The target is a toxin from Actinomycetes, or possibly one domain of it, and the binder is an antibody Fv with a heavy chain (HC) and a light chain (LC).

Target sequence: MEVKDSALKHGVRPEDIRHALVNVIIVHFFDDYRMVVGPARDGSLLEVAVNRSSEVIHAMPVRPKFLRRK

Starting design: VH: EVQLVESGGALVQPGRSLRLSCAASGFTFSSYYMHWVRQAPGKGLEWVSGISSSGSNTGYADSVKGRFTISRDNAKNSLYLQVNSLRAEDTALYYCVKGGFGLLSPNLGLIILGYWGQGTLVTVSS VL: DIVMTQFPLSLPVTPGEPASISCRSSQSLDESDDKDNLDWYLQKPGQSPQLLIYLVFIRASGVPDRFSGSGSGTDFTLKISRVEAEDVGVYYCMQSSGGVTFGQGTRLEIK

Predicted structure:
């Protein structure tokens, strides 16, 4: 798992990013990336953006707009 | 450490029934979708069936609909597959598979087959 | 049912060389309710299958970055930038955008 510096700026630990990616709940599709919603190890929900090179470019506590299904 | 241990495979005649079991450990079983995938000897993979974390939703491959029934017992951390009216083409190694996390997702179509057991062999022969 | 067709069926590779495996769907995976749900699995000799890549390009935990996935619609590709001995086995694509179907498998072997 490759995590870019931009993905660490909100204080989400790499271990919690990995946990969310293994336990995907919701996926939002964008042209250049996927926004994955999944739990951190404590069960709190994260939003994690992964680009087409499988690099994690963004991670933070999930915002409400990503909890809605399309 | 996730473990999935299948059992119940046997050599049986066509038309007979078996119950396959999978004992799960090392994760919160009741939070995950579970699946059965089979592989005929020397052949590729075939998804057989899936079940939601609560057991309320199930899915089946067309080749087994009406003959196979998937179930789970969350109190016993166990997954089951009742296989009825067995045919020669059901001969395969049957894998128990841990699927996706199911607590908050209304999307039952997201299937990620993350952890696989060792399989239990079903042989259907005259 | 959506049929998944893999090319090639057998892929002999010299260690250190790149490898490319293609997977084609009989209908577009972009147009289903479960958009581009395309995964790759590896079954090493004598082992159970293991998840390699999901959602076209996301590497599963522990998968080295020499593995990459790409594609959309009907055409998908798994690439290995530099093949190592532990990469031998059978590679399967799987779609879950409409039902659940696997490709027939690609056997990667060292020559």
């Amino acid at each position: 798992m490759e995590v870019k510096d931009s993905a660490l700026k909100h204080g989400v630990r790499p271990e919690d990013i990995r946990h969310a990616l293994v336990n995907v709940i919701i996926v939002h599709f964008f042209d250049d990336y996927r926004m994955v919603v999944g739990p951190a190890r404590d069960g709190s929900l994260l939003e994690v953006a992964v680009n087409r090179s499988s690099e994690v470019i963004h991670a933070m506590p999930v915002r409400p707009k990503f909890l809605r299904r399309k | 450490e996730v473990q999935l241990v299948e059992s119940g495979g046997a050599l049986v005649q066509p038309g007979r029934s078996l119950r396959l079991s999978c004992a799960a450990s090392g994760f919160t079983f009741s939070s995950y979708y579970m699946h059965w995938v089979r592989q005929a000897p020397g052949k590729g993979l075939e998804w057989v069936s899936g079940i939601s974390s609560s057991g309320s939703n199930t899915g089946y491959a067309d080749s087994v609909k009406g003959r196979f029934t998937i179930s789970r017992d969350n109190a016993k951390n166990s997954l089951y597959l009742q296989v009825n009216s067995l045919r020669a083409e059901d001969t395969a190694l049957y894998y128990c598979v841990k699927g996706g996390f199911g607590l908050l997702s209304p999307n039952l179509g997201l299937i990620i087959l993350g952890y696989w057991g060792q399989g239990t062999l079903v042989t259907v022969s005259s | 049912d959506i049929v998944m067709t893999q090319f090639p069926l057998s892929l002999p590779v010299t260690p250190g060389e790149p490898a490319s495996i293609s997977c084609r769907s009989s209908q577009s995976l972009d147009e289903s309710d479960d958009k581009d749900n395309l995964d790759w699995y590896l079954q090493k000799p004598g082992q159970s299958p293991q998840l390699l890549i999901y959602l076209v390009f996301i590497r599963a935990s522990g998968v080295p970055d020499r593995f990459s996935g790409s594609g959309s619609g009907t055409d998908f590709t798994l690439k290995i930038s530099r093949v190592e001995a532990e990469d031998v086995g059978v590679y399967y694509c799987m779609q879950s955008s409409g039902g659940v179907t696997f490709g027939q498998g690609t056997r990667l072997e060292i020559k």

The site runs from a helix bearing target L21, through the N23–V24 loop, onto a hydrophobic strand carrying I25, V27 and F29. It also takes in Y33, R34, the stretch from V50 to S54, and a basic tail. Numbering is sequential along each chain, with no antibody scheme applied. Every structure and binding effect described here is predicted by computation, and none is measured.

LC N37I ranks higher than the starting design. Both side chains only graze target F29 from CDR-L1, and LC F57 loses a backbone hydrogen bond to target S54. A nonpolar neighbor may suit the F29 ring better than an amide, but the contacts do not establish that. This mutant becomes the incumbent, the design against which later swaps are made and judged.

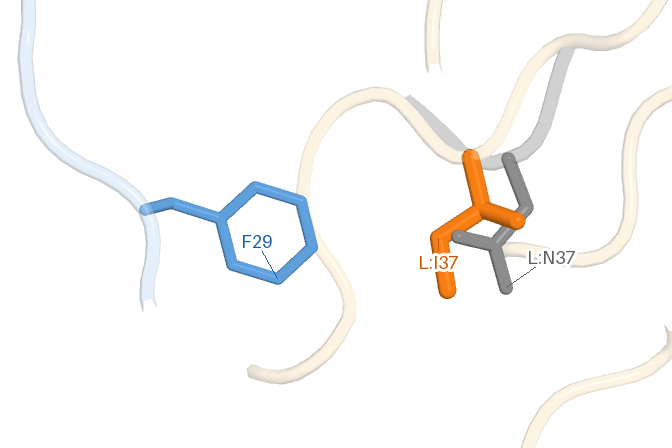
LC N37I beside target F29, with the old side chain in gray, the new one in orange and target residues in blue. Here and below, any dashes link polar atoms that lie close in one sampled model; only those that persist from model to model count as bonds in the text.

LC L55G ranks far lower. The CDR-L2 leucine rests against target V27, and with glycine the complex cannot be modelled reliably. Removing the side chain probably leaves a gap over the hydrophobic strand and may loosen the loop. Leucine stays.

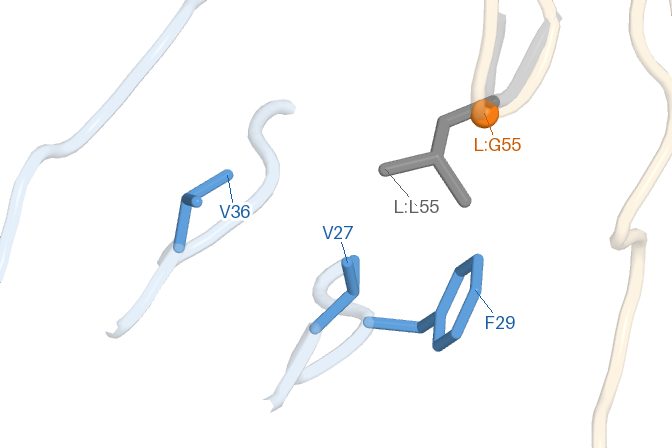
LC L55G with target V27, F29 and V36.

LC F57W is computed to be unfavorable. Tryptophan keeps this CDR-L2 position's contacts with target Y33, R34, N51 and R52, and adds hydrogen bonds to the N51 backbone and, through its own backbone, to S54. Meanwhile HC L104 leaves target I25. The larger ring may shift the fit at a cost the new bonds do not repay, and it is not kept.

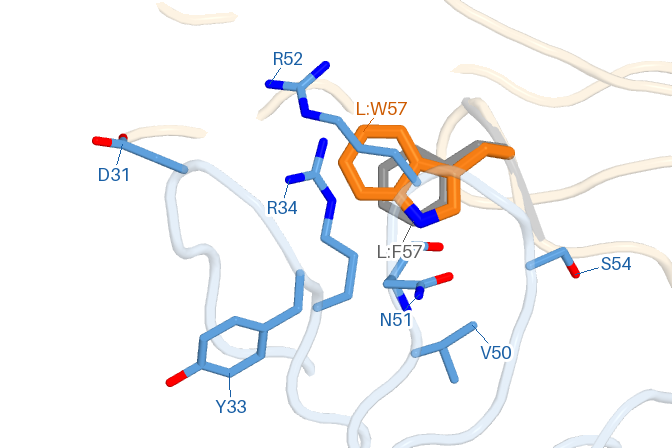
LC F57W among target Y33, R34, N51 and R52.

For LC Y54D, the predicted effect is strongly negative. This framework tyrosine hydrogen-bonds to the backbone of target L21, while the mutant has no dependable binding mode. Aspartate is probably too short to make that bond, and it brings a charge close to nonpolar surface.

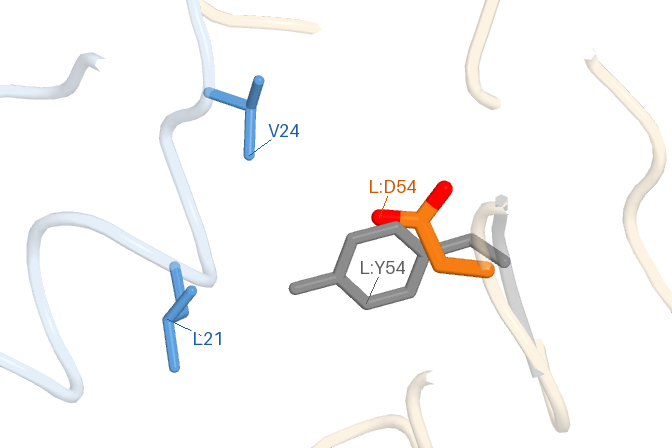
LC Y54D near target L21 and V24, with the mutant laid onto the earlier design's pose.

LC I58Q ranks far below the incumbent. Isoleucine in CDR-L2 lies against target V50, and with glutamine the placement of the antibody becomes uncertain. A flexible, polar amide is likely a poor partner for valine.

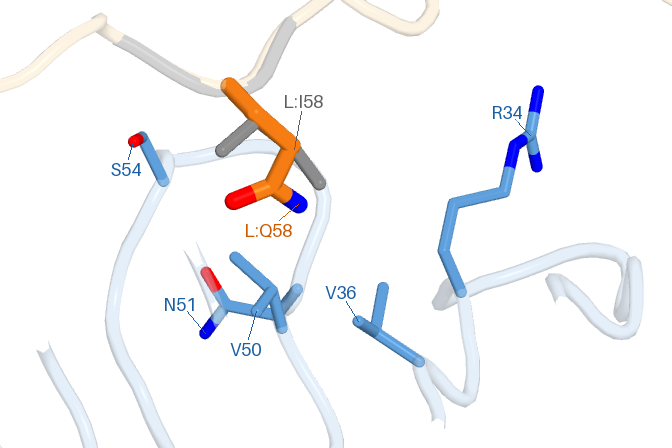
LC I58Q near target R34 and V50, with the mutant laid onto the earlier design's pose.

LC F57S is computed to be highly unfavorable. Phenylalanine spans target Y33, R34, N51 and R52, whereas serine yields no trustworthy complex. Even these polar residues offer flat faces and carbon stretches for a ring to cover, which a small hydroxyl side chain presumably leaves bare.

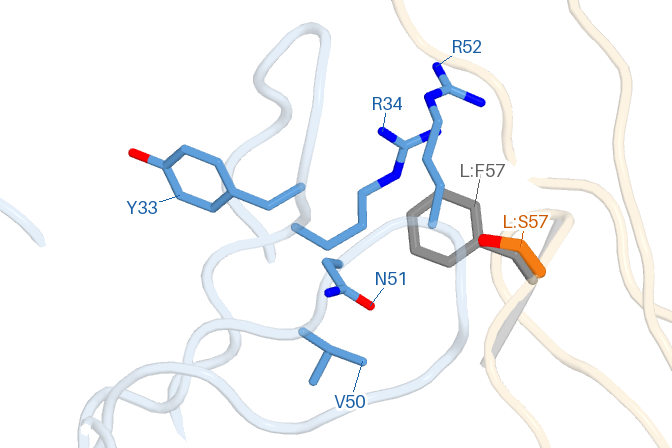
LC F57S near target Y33, R34, N51 and R52, with the mutant laid onto the earlier design's pose.

HC F101Y ranks about level with the incumbent. Either ring in CDR-H3 touches target N23, I25 and P39. The added hydroxyl finds no hydrogen-bond partner on the target, which fits the neutral result, and phenylalanine is retained.

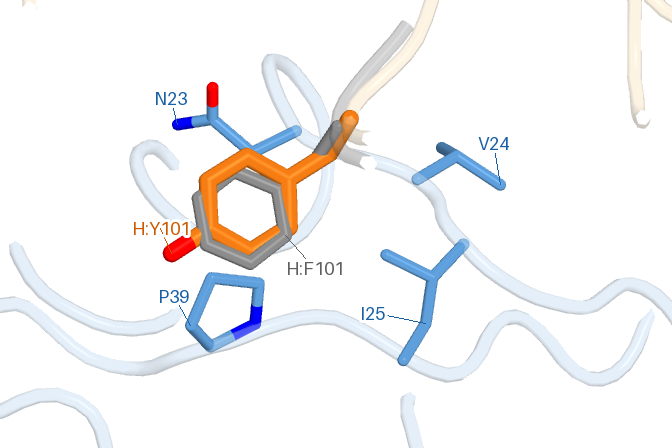
HC F101Y with target N23, I25 and P39.

LC R59S has a negative predicted effect. Serine preserves this CDR-L2 position's backbone hydrogen bond to target S54 but loses arginine's bond to the backbone of target S53. HC I112 gains contact with target V24, evidently too little to compensate. Arginine's reach seems useful, and it stays.

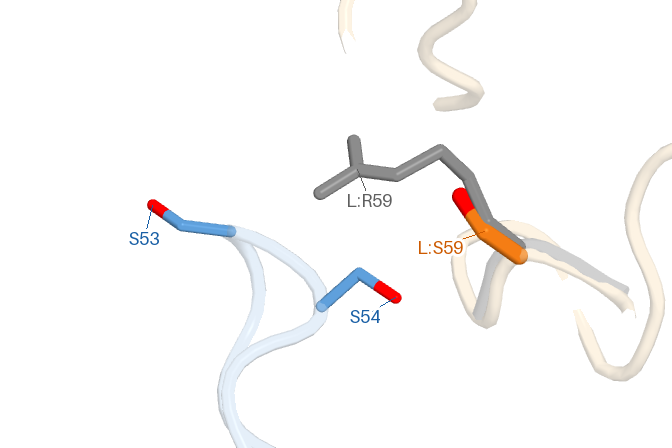
LC R59S beside target S53 and S54.

LC Y54S ranks much lower. Tyrosine's hydrogen bond to the target L21 backbone gives way to an unreliable model of the complex. Serine also has a hydroxyl, but probably cannot deliver it across the same distance without the ring.

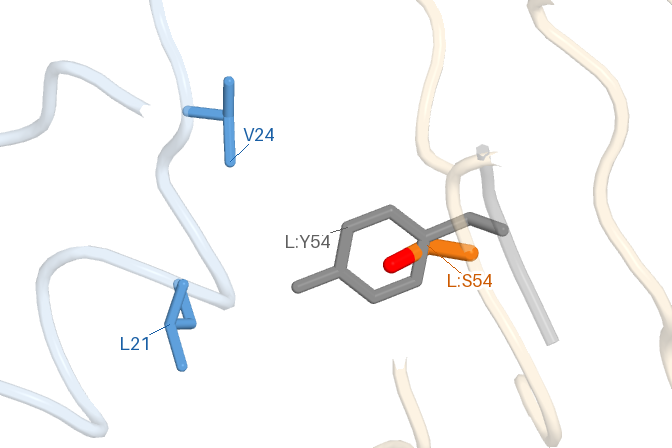
LC Y54S near target L21 and V24.

HC F101P is computed to be favorable. Proline keeps the contacts with target N23 and I25 and gives up the one with P39, so the contacts alone do not explain the gain. Its restricted backbone may hold CDR-H3 in a suitable shape. The mutant becomes the incumbent, carrying LC N37I with it.

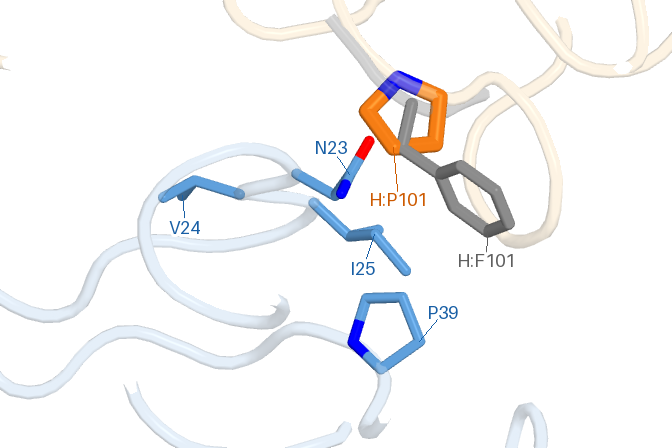
HC F101P with target N23, I25 and P39.

With LC Y54P, the ranking falls far lower. The bond from tyrosine to the target L21 backbone has no counterpart in proline, and no well-defined complex emerges. Proline may also distort the framework. As with aspartate and serine, a short side chain apparently cannot replace this ring and its hydroxyl.

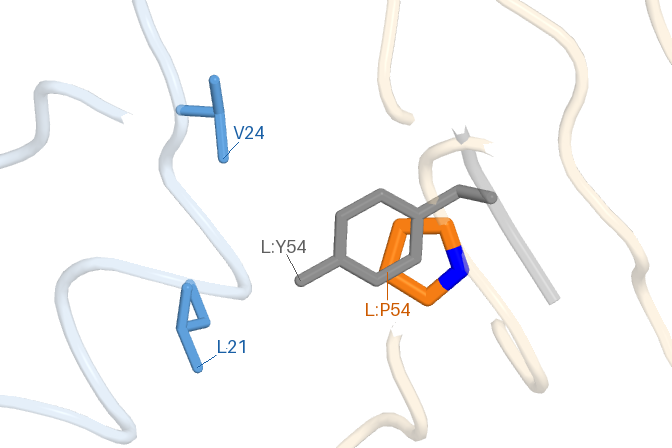
LC Y54P near target L21 and V24.

The predicted effect of HC G100Q is positive. Glycine at this CDR-H3 position has no steady target contact, while glutamine lies against target V24 and hydrogen-bonds to its backbone. LC L55 also gains contact with target F29. Glutamine appears to fill unused space while satisfying an exposed backbone group. It joins the two earlier swaps in the new incumbent.

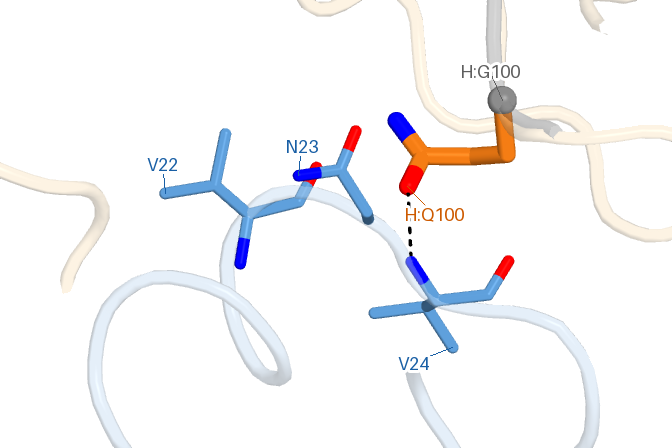
HC G100Q with target V22, N23 and V24.

LC F57D ranks far lower. The ring's contacts with target Y33, R34, N51 and R52 are replaced by an uncertain binding mode. Two arginines might seem to invite a carboxylate, but the result suggests that covering this surface matters more than matching its charge.

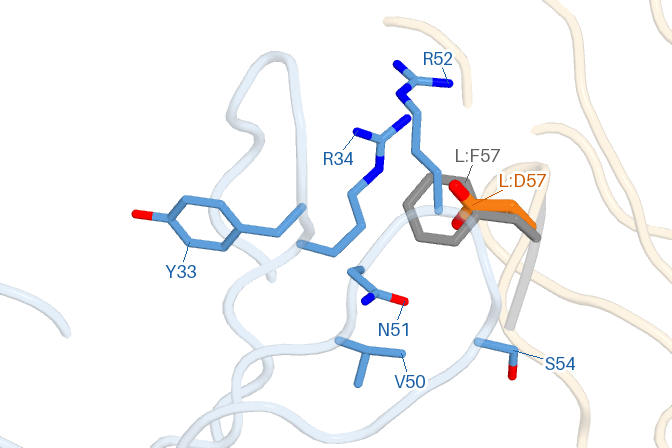
LC F57D near target Y33, R34, N51 and R52, with the mutant laid onto the earlier design's pose.

LC K35D is computed to be strongly unfavorable. Lysine leans on target F29, presumably through its carbon chain, and the mutant cannot be placed with confidence. Aspartate lacks that chain and adds negative charge to an already acidic CDR-L1, either of which could be responsible.

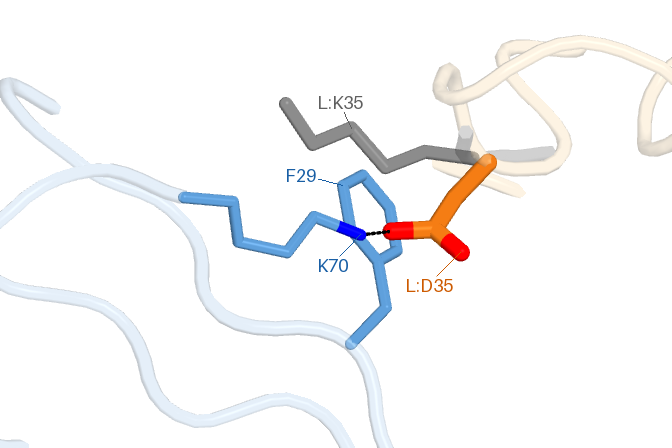
LC K35D near target F29 and K70.

For HC P101H, the predicted effect is large and negative. Histidine keeps target I25 but loses N23. HC Q100 and L110 both lose their nonpolar contact with target V24, and LC I37 leaves F29. New contacts from HC L104 to target I26 and L67, and a salt bridge from LC D34 to target R69, do not make up for this. The pattern suggests a shifted interface, consistent with proline steadying the loop. Proline stays.

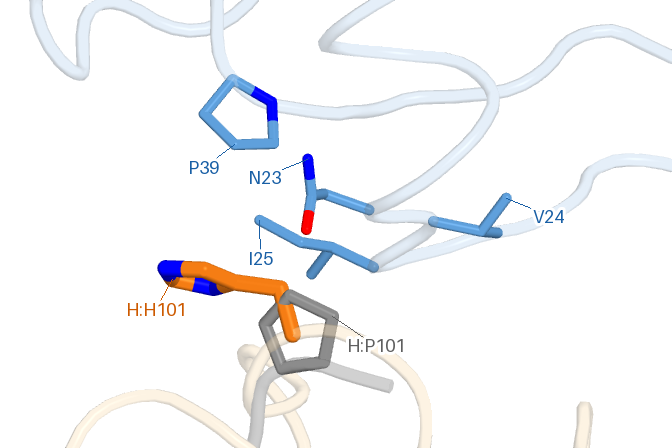
HC P101H with target N23, V24 and I25.

LC L55T is computed to be roughly neutral. Threonine still meets target V27 and F29, and its backbone hydrogen-bonds to target R34. HC L104 gains target I26, while HC I112 and LC Y54 gain V24, yet the added contacts bring no clear benefit. Unlike glycine, threonine seems to have enough bulk for this spot. The incumbent keeps leucine.

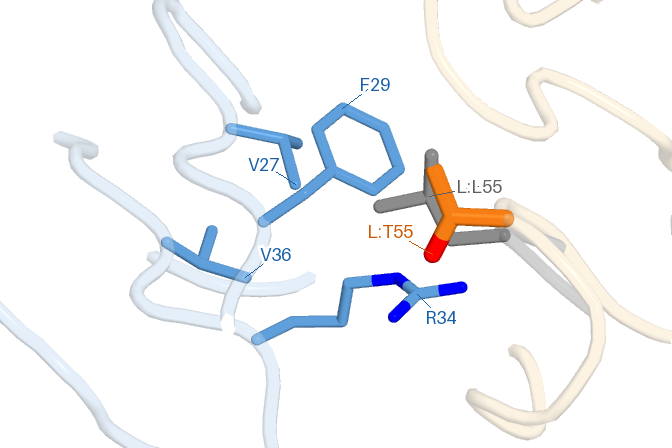
LC L55T with target V27, F29 and R34.

LC F57L ranks far lower. Phenylalanine covers target Y33, R34, N51 and R52, but leucine gives no credible complex. Hydrophobicity alone thus seems insufficient. Of the replacements tried here, only tryptophan preserves a defined interface, which points to a need for a flat aromatic face.

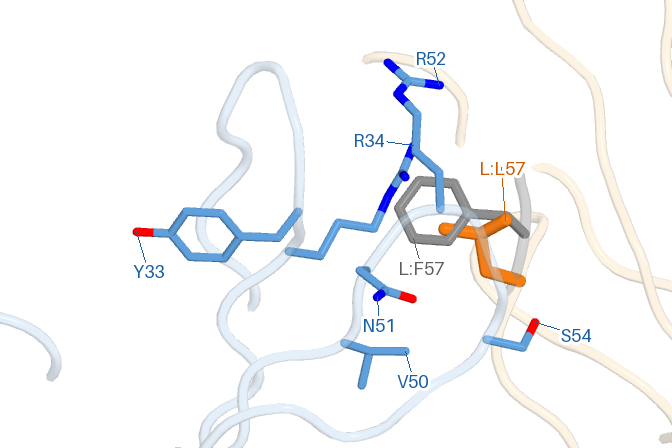
LC F57L near target Y33, R34, N51 and R52.

The best design overall carries LC N37I, HC F101P and HC G100Q. It ranks far higher than the starting design, and its interface is predicted with confidence.

Final design: VH: EVQLVESGGALVQPGRSLRLSCAASGFTFSSYYMHWVRQAPGKGLEWVSGISSSGSNTGYADSVKGRFTISRDNAKNSLYLQVNSLRAEDTALYYCVKGQPGLLSPNLGLIILGYWGQGTLVTVSS VL: DIVMTQFPLSLPVTPGEPASISCRSSQSLDESDDKDILDWYLQKPGQSPQLLIYLVFIRASGVPDRFSGSGSGTDFTLKISRVEAEDVGVYYCMQSSGGVTFGQGTRLEIK

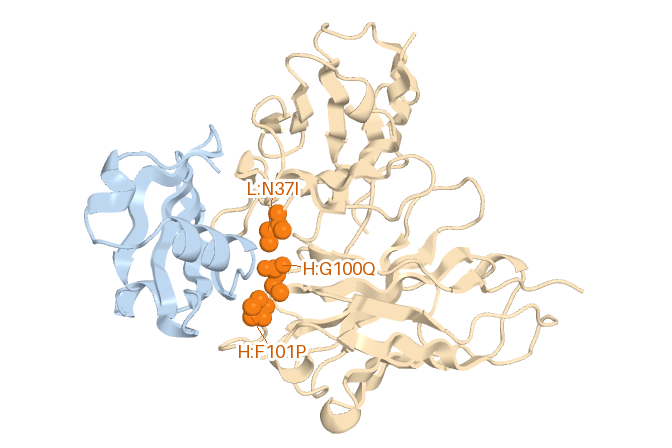
The whole final complex, with the target in pale blue, the binder in pale orange and the side chains that differ from the start as orange spheres.

On this target, the predictions favor nonpolar cover for the exposed strand, together with hydrogen bonds to the backbone on either side. CDR-L2 and the framework beside it carry much of the interface. LC 54 does best as tyrosine, reaching the target L21 backbone. LC 55 suits leucine or threonine over target V27 and F29. LC 57 favors phenylalanine across target Y33, R34, N51 and R52, LC 58 isoleucine against V50, and LC 59 arginine reaching the S53 backbone. In CDR-L1, lysine at LC 35 and isoleucine at LC 37 are favored beside target F29.

Around target N23, V24 and I25, the predictions favor glutamine at HC 100 and proline at HC 101. HC Y32, L103 and L110 also touch this region, and LC D34 pairs with target K70, though none of these is tested by a swap.

The predictions argue against short side chains at LC 54, glycine at LC 55, non-aromatic residues or the bulkier tryptophan at LC 57, glutamine at LC 58, serine at LC 59, aspartate at LC 35 and histidine at HC 101. Every aspartate introduced is computed to be unfavorable despite the basic residues in the site, and extra hydrogen bonds or salt bridges are no guarantee of better predicted binding when existing nonpolar contacts are lost.